User: What surface of this DUF222 domain-containing protein from Actinomycetes does the minibinder cover?

Target: MTEAIDLALADKTQETPAIEALVGVALTGTDRAFIERCCLKAGSSTSSGAKLLGIAGLCLGHTARRFGRLSPEAIRLARSLAARARLDPSDVSTNAIDGHDDITWILRRARAKWRRGRR

Starting binder: MTTLERIEAKERELAAEVERQFEARGIFSEEEKAHIRLLLRRFFRVVKENPGLLKNADDFVDVILN

In silico complex, binder last:
Amino acid sequence: MTEAIDLALADKTQETPAIEALVGVALTGTDRAFIERCCLKAGSSTSSGAKLLGIAGLCLGHTARRFGRLSPEAIRLARSLAARARLDPSDVSTNAIDGHDDITWILRRARAKWRRGRR
Amino acid sequence: MTTLERIEAKERELAAEVERQFEARGIFSEEEKAHIRLLLRRFFRVVKENPGLLKNADDFVDVILN
């Protein structure tokens, strides 16, 4: 997985394979921490194009849905990518906005369920 | 059949499956159903931009329903 991201950082023609690999691991991977590392690698690099940056944010949304949680670092990245996308969609694609919205929805819902279950 | 037509056909198939699961399982609130429908629509927008992701569509539906 990380090799596909490394190739995309060195060569823009490899960005589509990296997007496909990242989405695949976010949907099927069993190790939340590993999925988060992949998203952070793609989403924190200044070499990543707008499309890959947006997909990294979106995949953090998938991760939150699957595991019910994200690390604080991943949440901060998702928020930052969404903010950049709102300011300039050619910098980060609007997929990052959707990802951050999903994270917010999932984590808020998880907290509400916990409170209802205690009552 | 064009790539776009295949994508749109798969979206219709999975939207119908999602609605069947809402009915069969009976565990989803209206708010949850609305959000799941939104996620499916958003995912298929991404698939149109990246057609290779069509192969991940069934896994995506699994994620949003479970």

Advisor: A largely helical face. The binder's second helix runs along the target's Asp98, Asp101, Asp102, Trp105 and Arg109, while its third lies across Glu20, Val23, Leu27, His62 and Arg65. All structures and binding effects here are computed, not measured, and may be mistaken. Each round tests a substitution on the template, the best design so far.

User: How does the binder with arginine in place of Leu38 compare with the template in affinity?

Advisor: It is predicted to fall short. Neither residue at this second-helix position keeps steady contact with the target, so the contacts don't explain the loss.

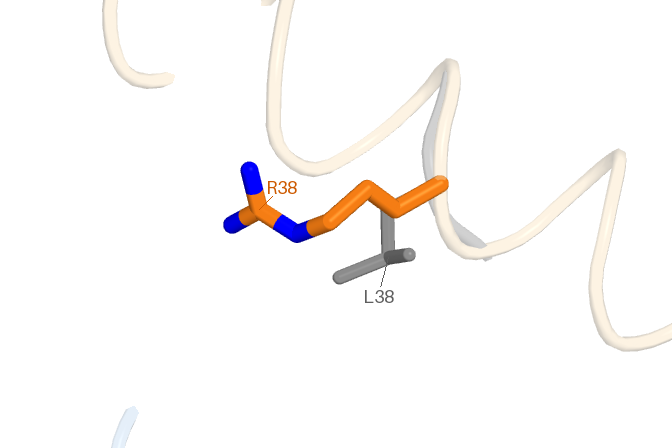
Arginine in place of Leu38, with no target residue near enough to draw; in the close-ups, old side chains are gray, new ones orange and target residues blue. In every panel, a dashed line is a polar contact in that particular model; the text follows the consensus of the predictions, so the two can differ.

User: Would arginine in place of Ile64 tighten or loosen the grip?

Advisor: Loosen it greatly, the predictions say. Ile64, in the third helix, rests against the target's Arg65. Arginine makes backbone hydrogen bonds there and reaches the target's Phe67, but brings its positive charge close to Arg66. The binder shifts, losing its links to the target's Lys51, Glu20 and Thr28. Repulsion is a plausible cause.

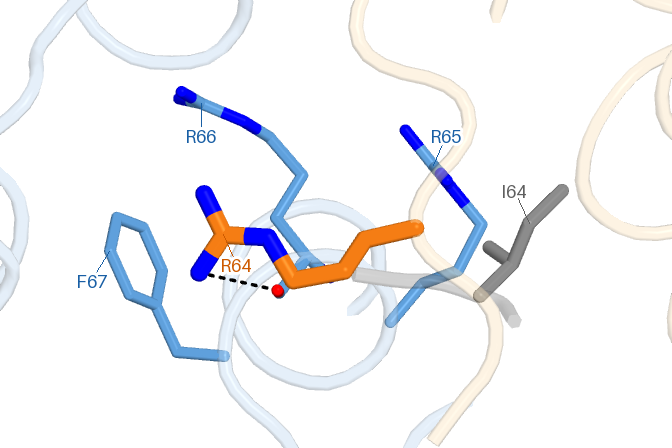
Arginine in place of Ile64 by the target's Arg65, Arg66 and Phe67, with the old binder overlaid on the new pose.

User: Does tryptophan in place of Arg42 make a weaker or stronger partner?

Advisor: Far weaker, as modelled. Arg42, in the second helix, forms salt bridges with the target's Asp98 and Asp101, whereas tryptophan only leans on Asp98. A bulky ring may fit poorly beside these acids.

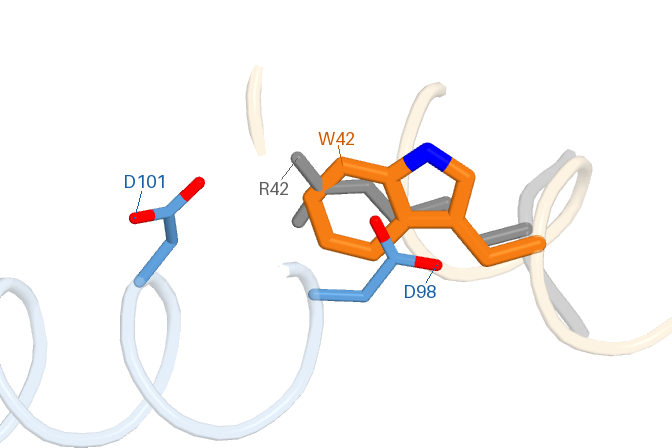
Tryptophan in place of Arg42, with the target's Asp98 and Asp101.

User: How does tyrosine in place of Asn56 compare?

Advisor: It outperforms the template in predicted affinity. Asn56, in the third helix, only grazes the target's Gly24 and Leu27, while tyrosine settles against them. Glycine's lack of a side chain leaves room that the ring probably fills, burying nonpolar surface. Tyr56 joins the template.

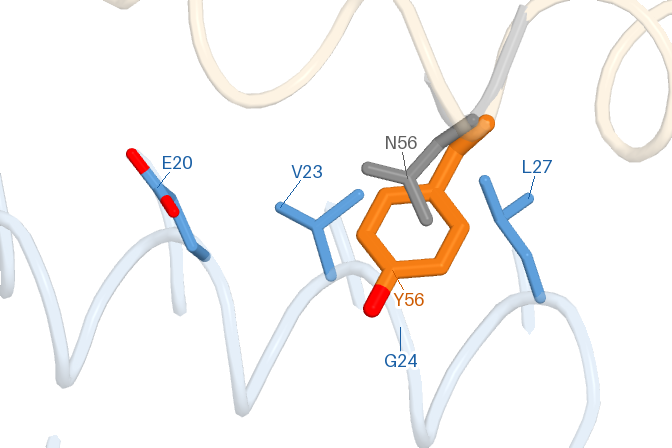
Tyrosine in place of Asn56, with the target's Glu20, Val23, Gly24 and Leu27.

User: Would tyrosine in place of Glu32 tighten or loosen the hold?

Advisor: Neither, by prediction. Tyrosine keeps this second-helix position against the target's Trp105 but gives up the salt bridge to Arg109, which therefore seems dispensable. Glu32 stays.

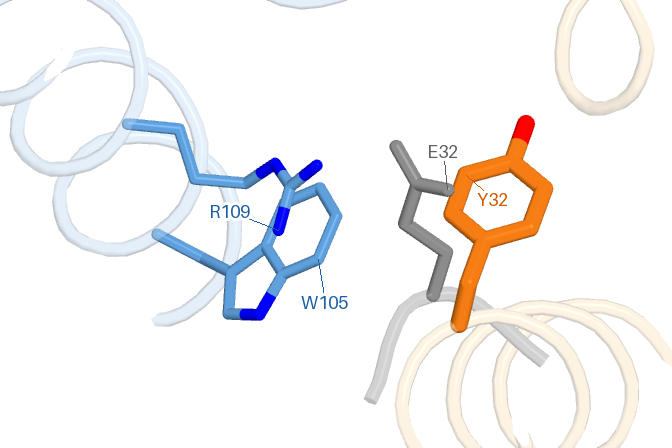
Tyrosine in place of Glu32, with the target's Trp105 and Arg109.

User: Is the binder weaker or stronger with tryptophan in place of Tyr56?

Advisor: Apparently neither, in the calculations. Tryptophan still covers the target's Gly24 and Leu27, adds Val23 and Thr28, and hydrogen-bonds to the backbone of Glu20. Tyrosine may already bury the surface that matters, and it remains.

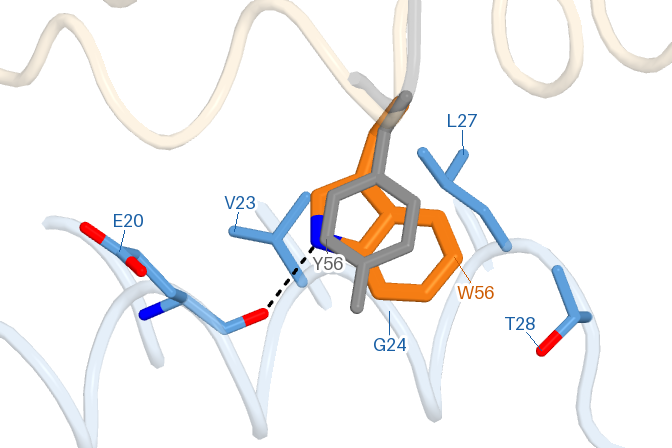
Tryptophan in place of Tyr56, with the target's Glu20, Val23, Gly24, Leu27 and Thr28.

User: How does tyrosine in place of Gly52 measure up?

Advisor: Its predicted affinity falls far below the template's. Gly52, early in the third helix, just brushes the target's Glu20, while tyrosine presses against Thr16, Ile19 and Glu20. The ring may crowd this spot, or the binder's backbone may need glycine's flexibility.

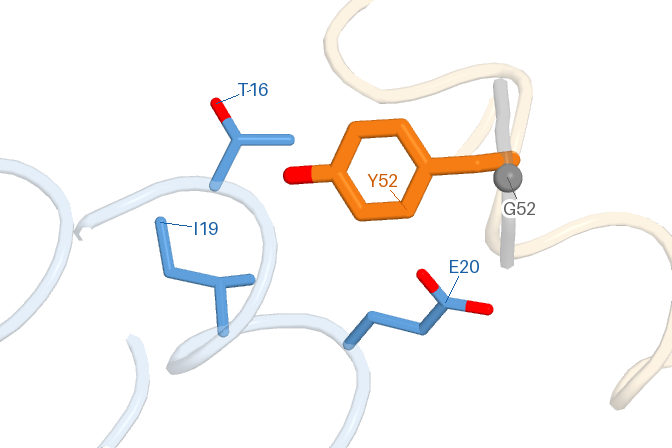
Tyrosine in place of Gly52, with the target's Thr16, Ile19 and Glu20.

User: Would isoleucine in place of Phe43 tighten or loosen the grip?

Advisor: Loosen it, according to the predictions. Phe43, in the second helix, lightly touches the target's Leu27, and isoleucine loses that contact. Other contacts rearrange, with the binder's Asp59 moving from the target's Thr28 to Leu27, so the ring may help position the binder's helices.

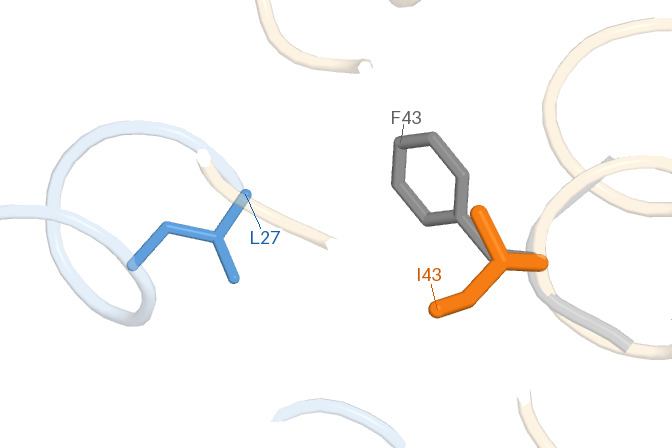
Isoleucine in place of Phe43, with the target's Leu27.

User: Does glycine in place of Arg42 give a weaker or stronger partner?

Advisor: Neither, as computed, although the salt bridges to the target's Asp98 and Asp101 vanish. This suggests that tryptophan's problem here is its bulk rather than the missing charge. The template keeps Arg42.

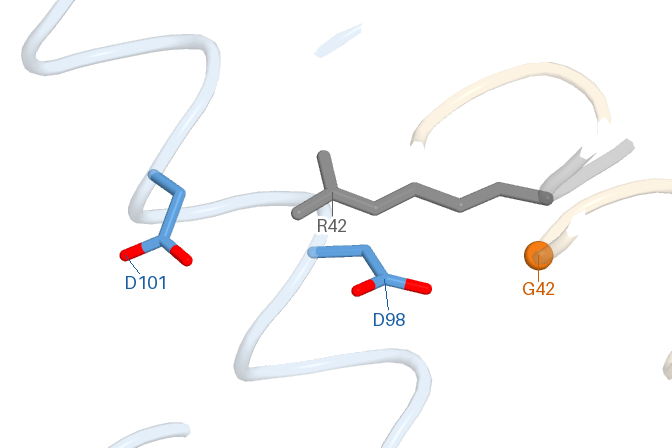
Glycine in place of Arg42, with the target's Asp98 and Asp101.

User: How does phenylalanine in place of Leu53 compare in affinity?

Advisor: It is predicted to fall well short. Leu53, in the third helix, nestles against the target's Glu20 and Val23. Phenylalanine also reaches Ile19 and Ile55, but the binder's distant Glu32 and His35 lose contacts with the target's Trp105 and Asp102, respectively. The larger ring may disturb how the whole binder sits.

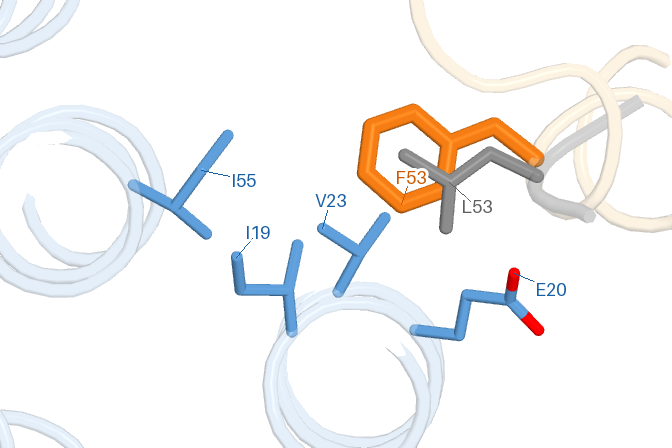
Phenylalanine in place of Leu53, with the target's Ile19, Glu20, Val23 and Ile55.

User: Would serine in place of Glu49 tighten or loosen things?

Advisor: Likely neither, going by the predictions. Glu49, ending the second helix, only skims the target's Lys51 and Asn95 in this template. Serine makes a backbone hydrogen bond to Lys51, which needs no particular side chain. Glu49 stays.

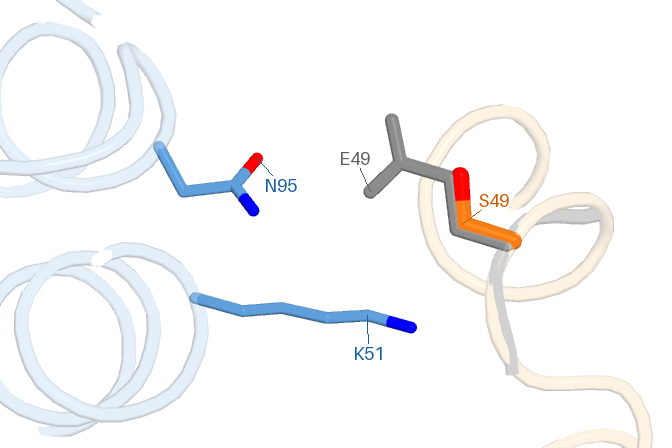
Serine in place of Glu49, with the target's Lys51 and Asn95.

User: Is the variant with phenylalanine in place of Asn50 a weaker or stronger partner?

Advisor: Stronger, it appears from the modelling. Asn50, in the loop between the second and third helices, hardly meets the target's Ile19 and Lys51. Phenylalanine lies against them, probably shielding the isoleucine and the lysine's hydrocarbon stem from water. The binder's Glu49 gains a salt bridge to Lys51, while its Lys55 loses one to the target's Glu20. Phe50 is carried forward.

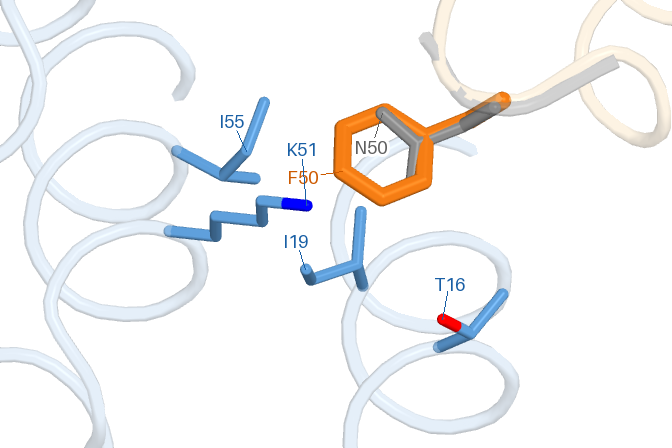
Phenylalanine in place of Asn50, with the target's Thr16, Ile19, Lys51 and Ile55.

User: How does methionine in place of Leu54 compare?

Advisor: It closely matches the template in computed affinity. Neither side chain at this third-helix position steadily touches the target, and they are similarly hydrophobic. Leu54 is retained.

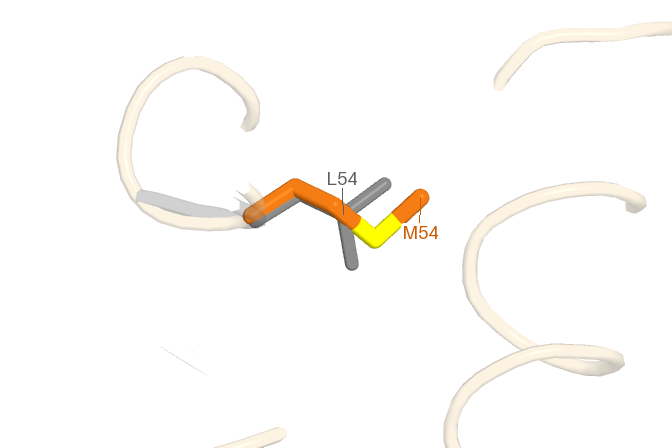
Methionine in place of Leu54, with no target residue close enough to show.

User: Would arginine in place of His35 tighten or loosen the grip?

Advisor: Tighten it, the predictions indicate. His35, in the second helix, hydrogen-bonds to the target's Arg65 and Asp102 and rests on Trp105. Arginine keeps the Trp105 contact and forms salt bridges with Asp101 and Asp102, which presumably outweigh the nearby positive charge of Arg65. Arg35 enters the template.

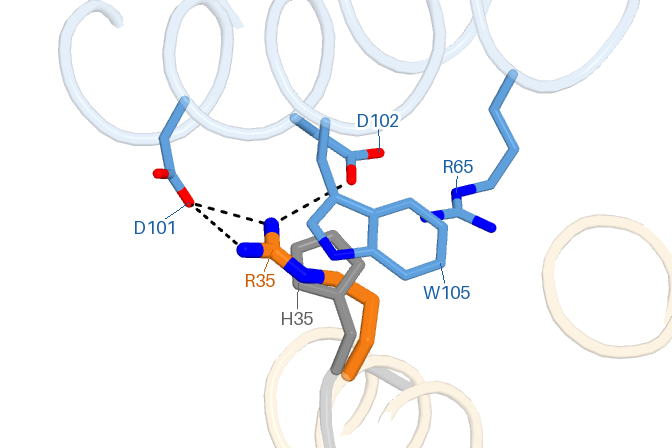
Arginine in place of His35, with the target's Arg65, Asp101, Asp102 and Trp105.

User: Does leucine in place of Tyr56 make a weaker or stronger partner?

Advisor: Neither, as predicted. Leucine covers the target's Val23, Gly24 and Leu27, suggesting that this patch needs hydrophobic cover but not necessarily a ring. Tyr56 stays.

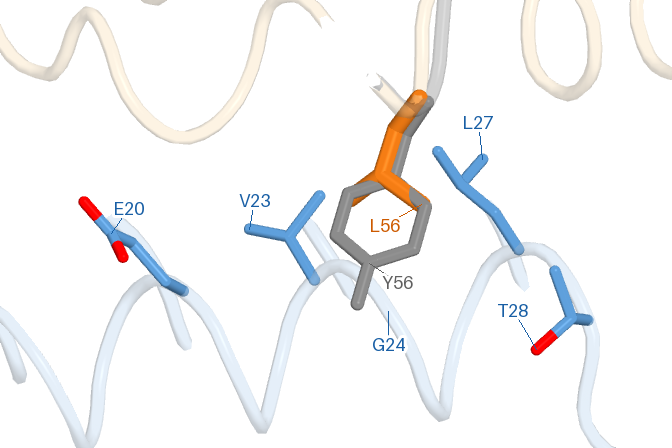
Leucine in place of Tyr56, with the target's Glu20, Val23, Gly24, Leu27 and Thr28.

User: How does valine in place of Ile64 stand against the template?

Advisor: About level in expected affinity. Ile64 now only grazes the target's Arg65, and the similarly branched, uncharged valine does the same. Ile64 remains.

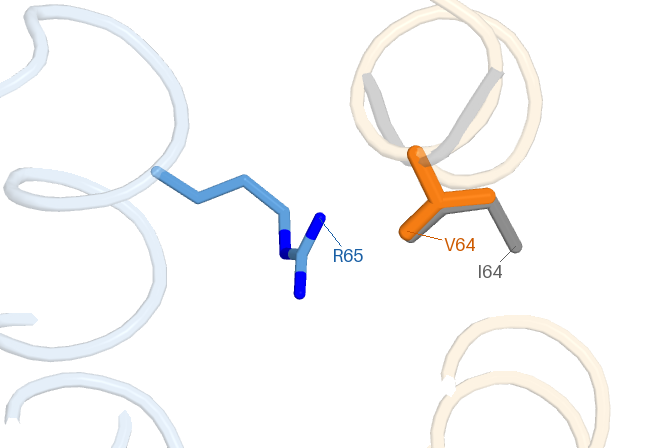
Valine in place of Ile64, with the target's Arg65.

User: Would lysine in place of Ile64 tighten or loosen the hold?

Advisor: Loosen it sharply, in the predictions. Lysine hydrogen-bonds to the target's His62 and pairs with Asp102, but sits close to the like-charged Arg65, and the binder's Arg35 loses its own bridge to Asp102. As with arginine here, a long, positive side chain seems poorly suited to this basic patch.

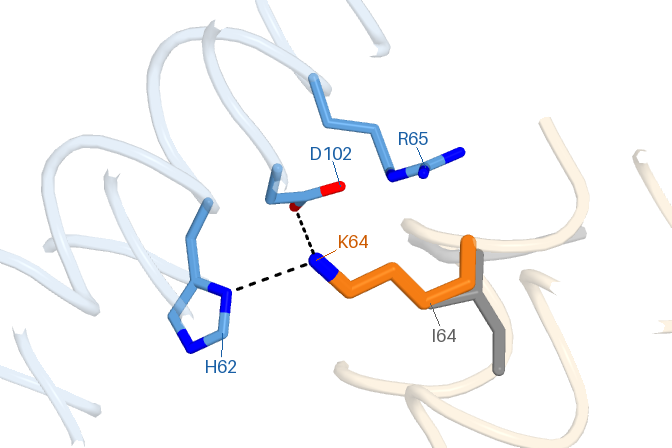
Lysine in place of Ile64, with the target's His62, Arg65 and Asp102.

User: Which design comes out best, and what does this target want?

Advisor: The best has arginine in place of His35, phenylalanine in place of Asn50 and tyrosine in place of Asn56. It is predicted to bind far better than the starting design, with a confidently modelled interface.

Final binder: MTTLERIEAKERELAAEVERQFEARGIFSEEEKARIRLLLRRFFRVVKEFPGLLKYADDFVDVILN

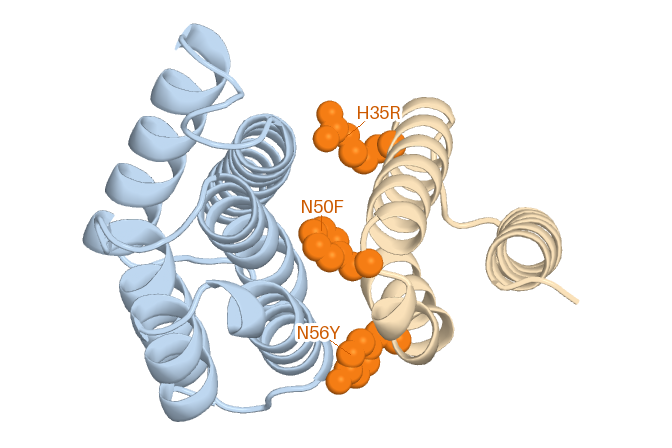
The final complex, with the target pale blue, the binder pale orange and the side chains that differ from the start as orange spheres.

The predictions favor an aromatic ring at binder position 50, against the target's Ile19 and Lys51, and tyrosine, tryptophan or leucine at 56, over Gly24 and Leu27. At 35 they favor arginine, reaching the target's Asp101 and Asp102. The binder's Leu39, Phe60 and Val63 also line the interface but go untested, while the charges at 32, 42 and 49 appear individually optional.

They also favor keeping the binder's Leu38, Phe43, Gly52 and Leu53, with isoleucine or valine at 64. They argue against bulky rings at 42, 52 and 53, even where these add contacts, and against a positive charge at 64, beside the target's Arg65 and Arg66.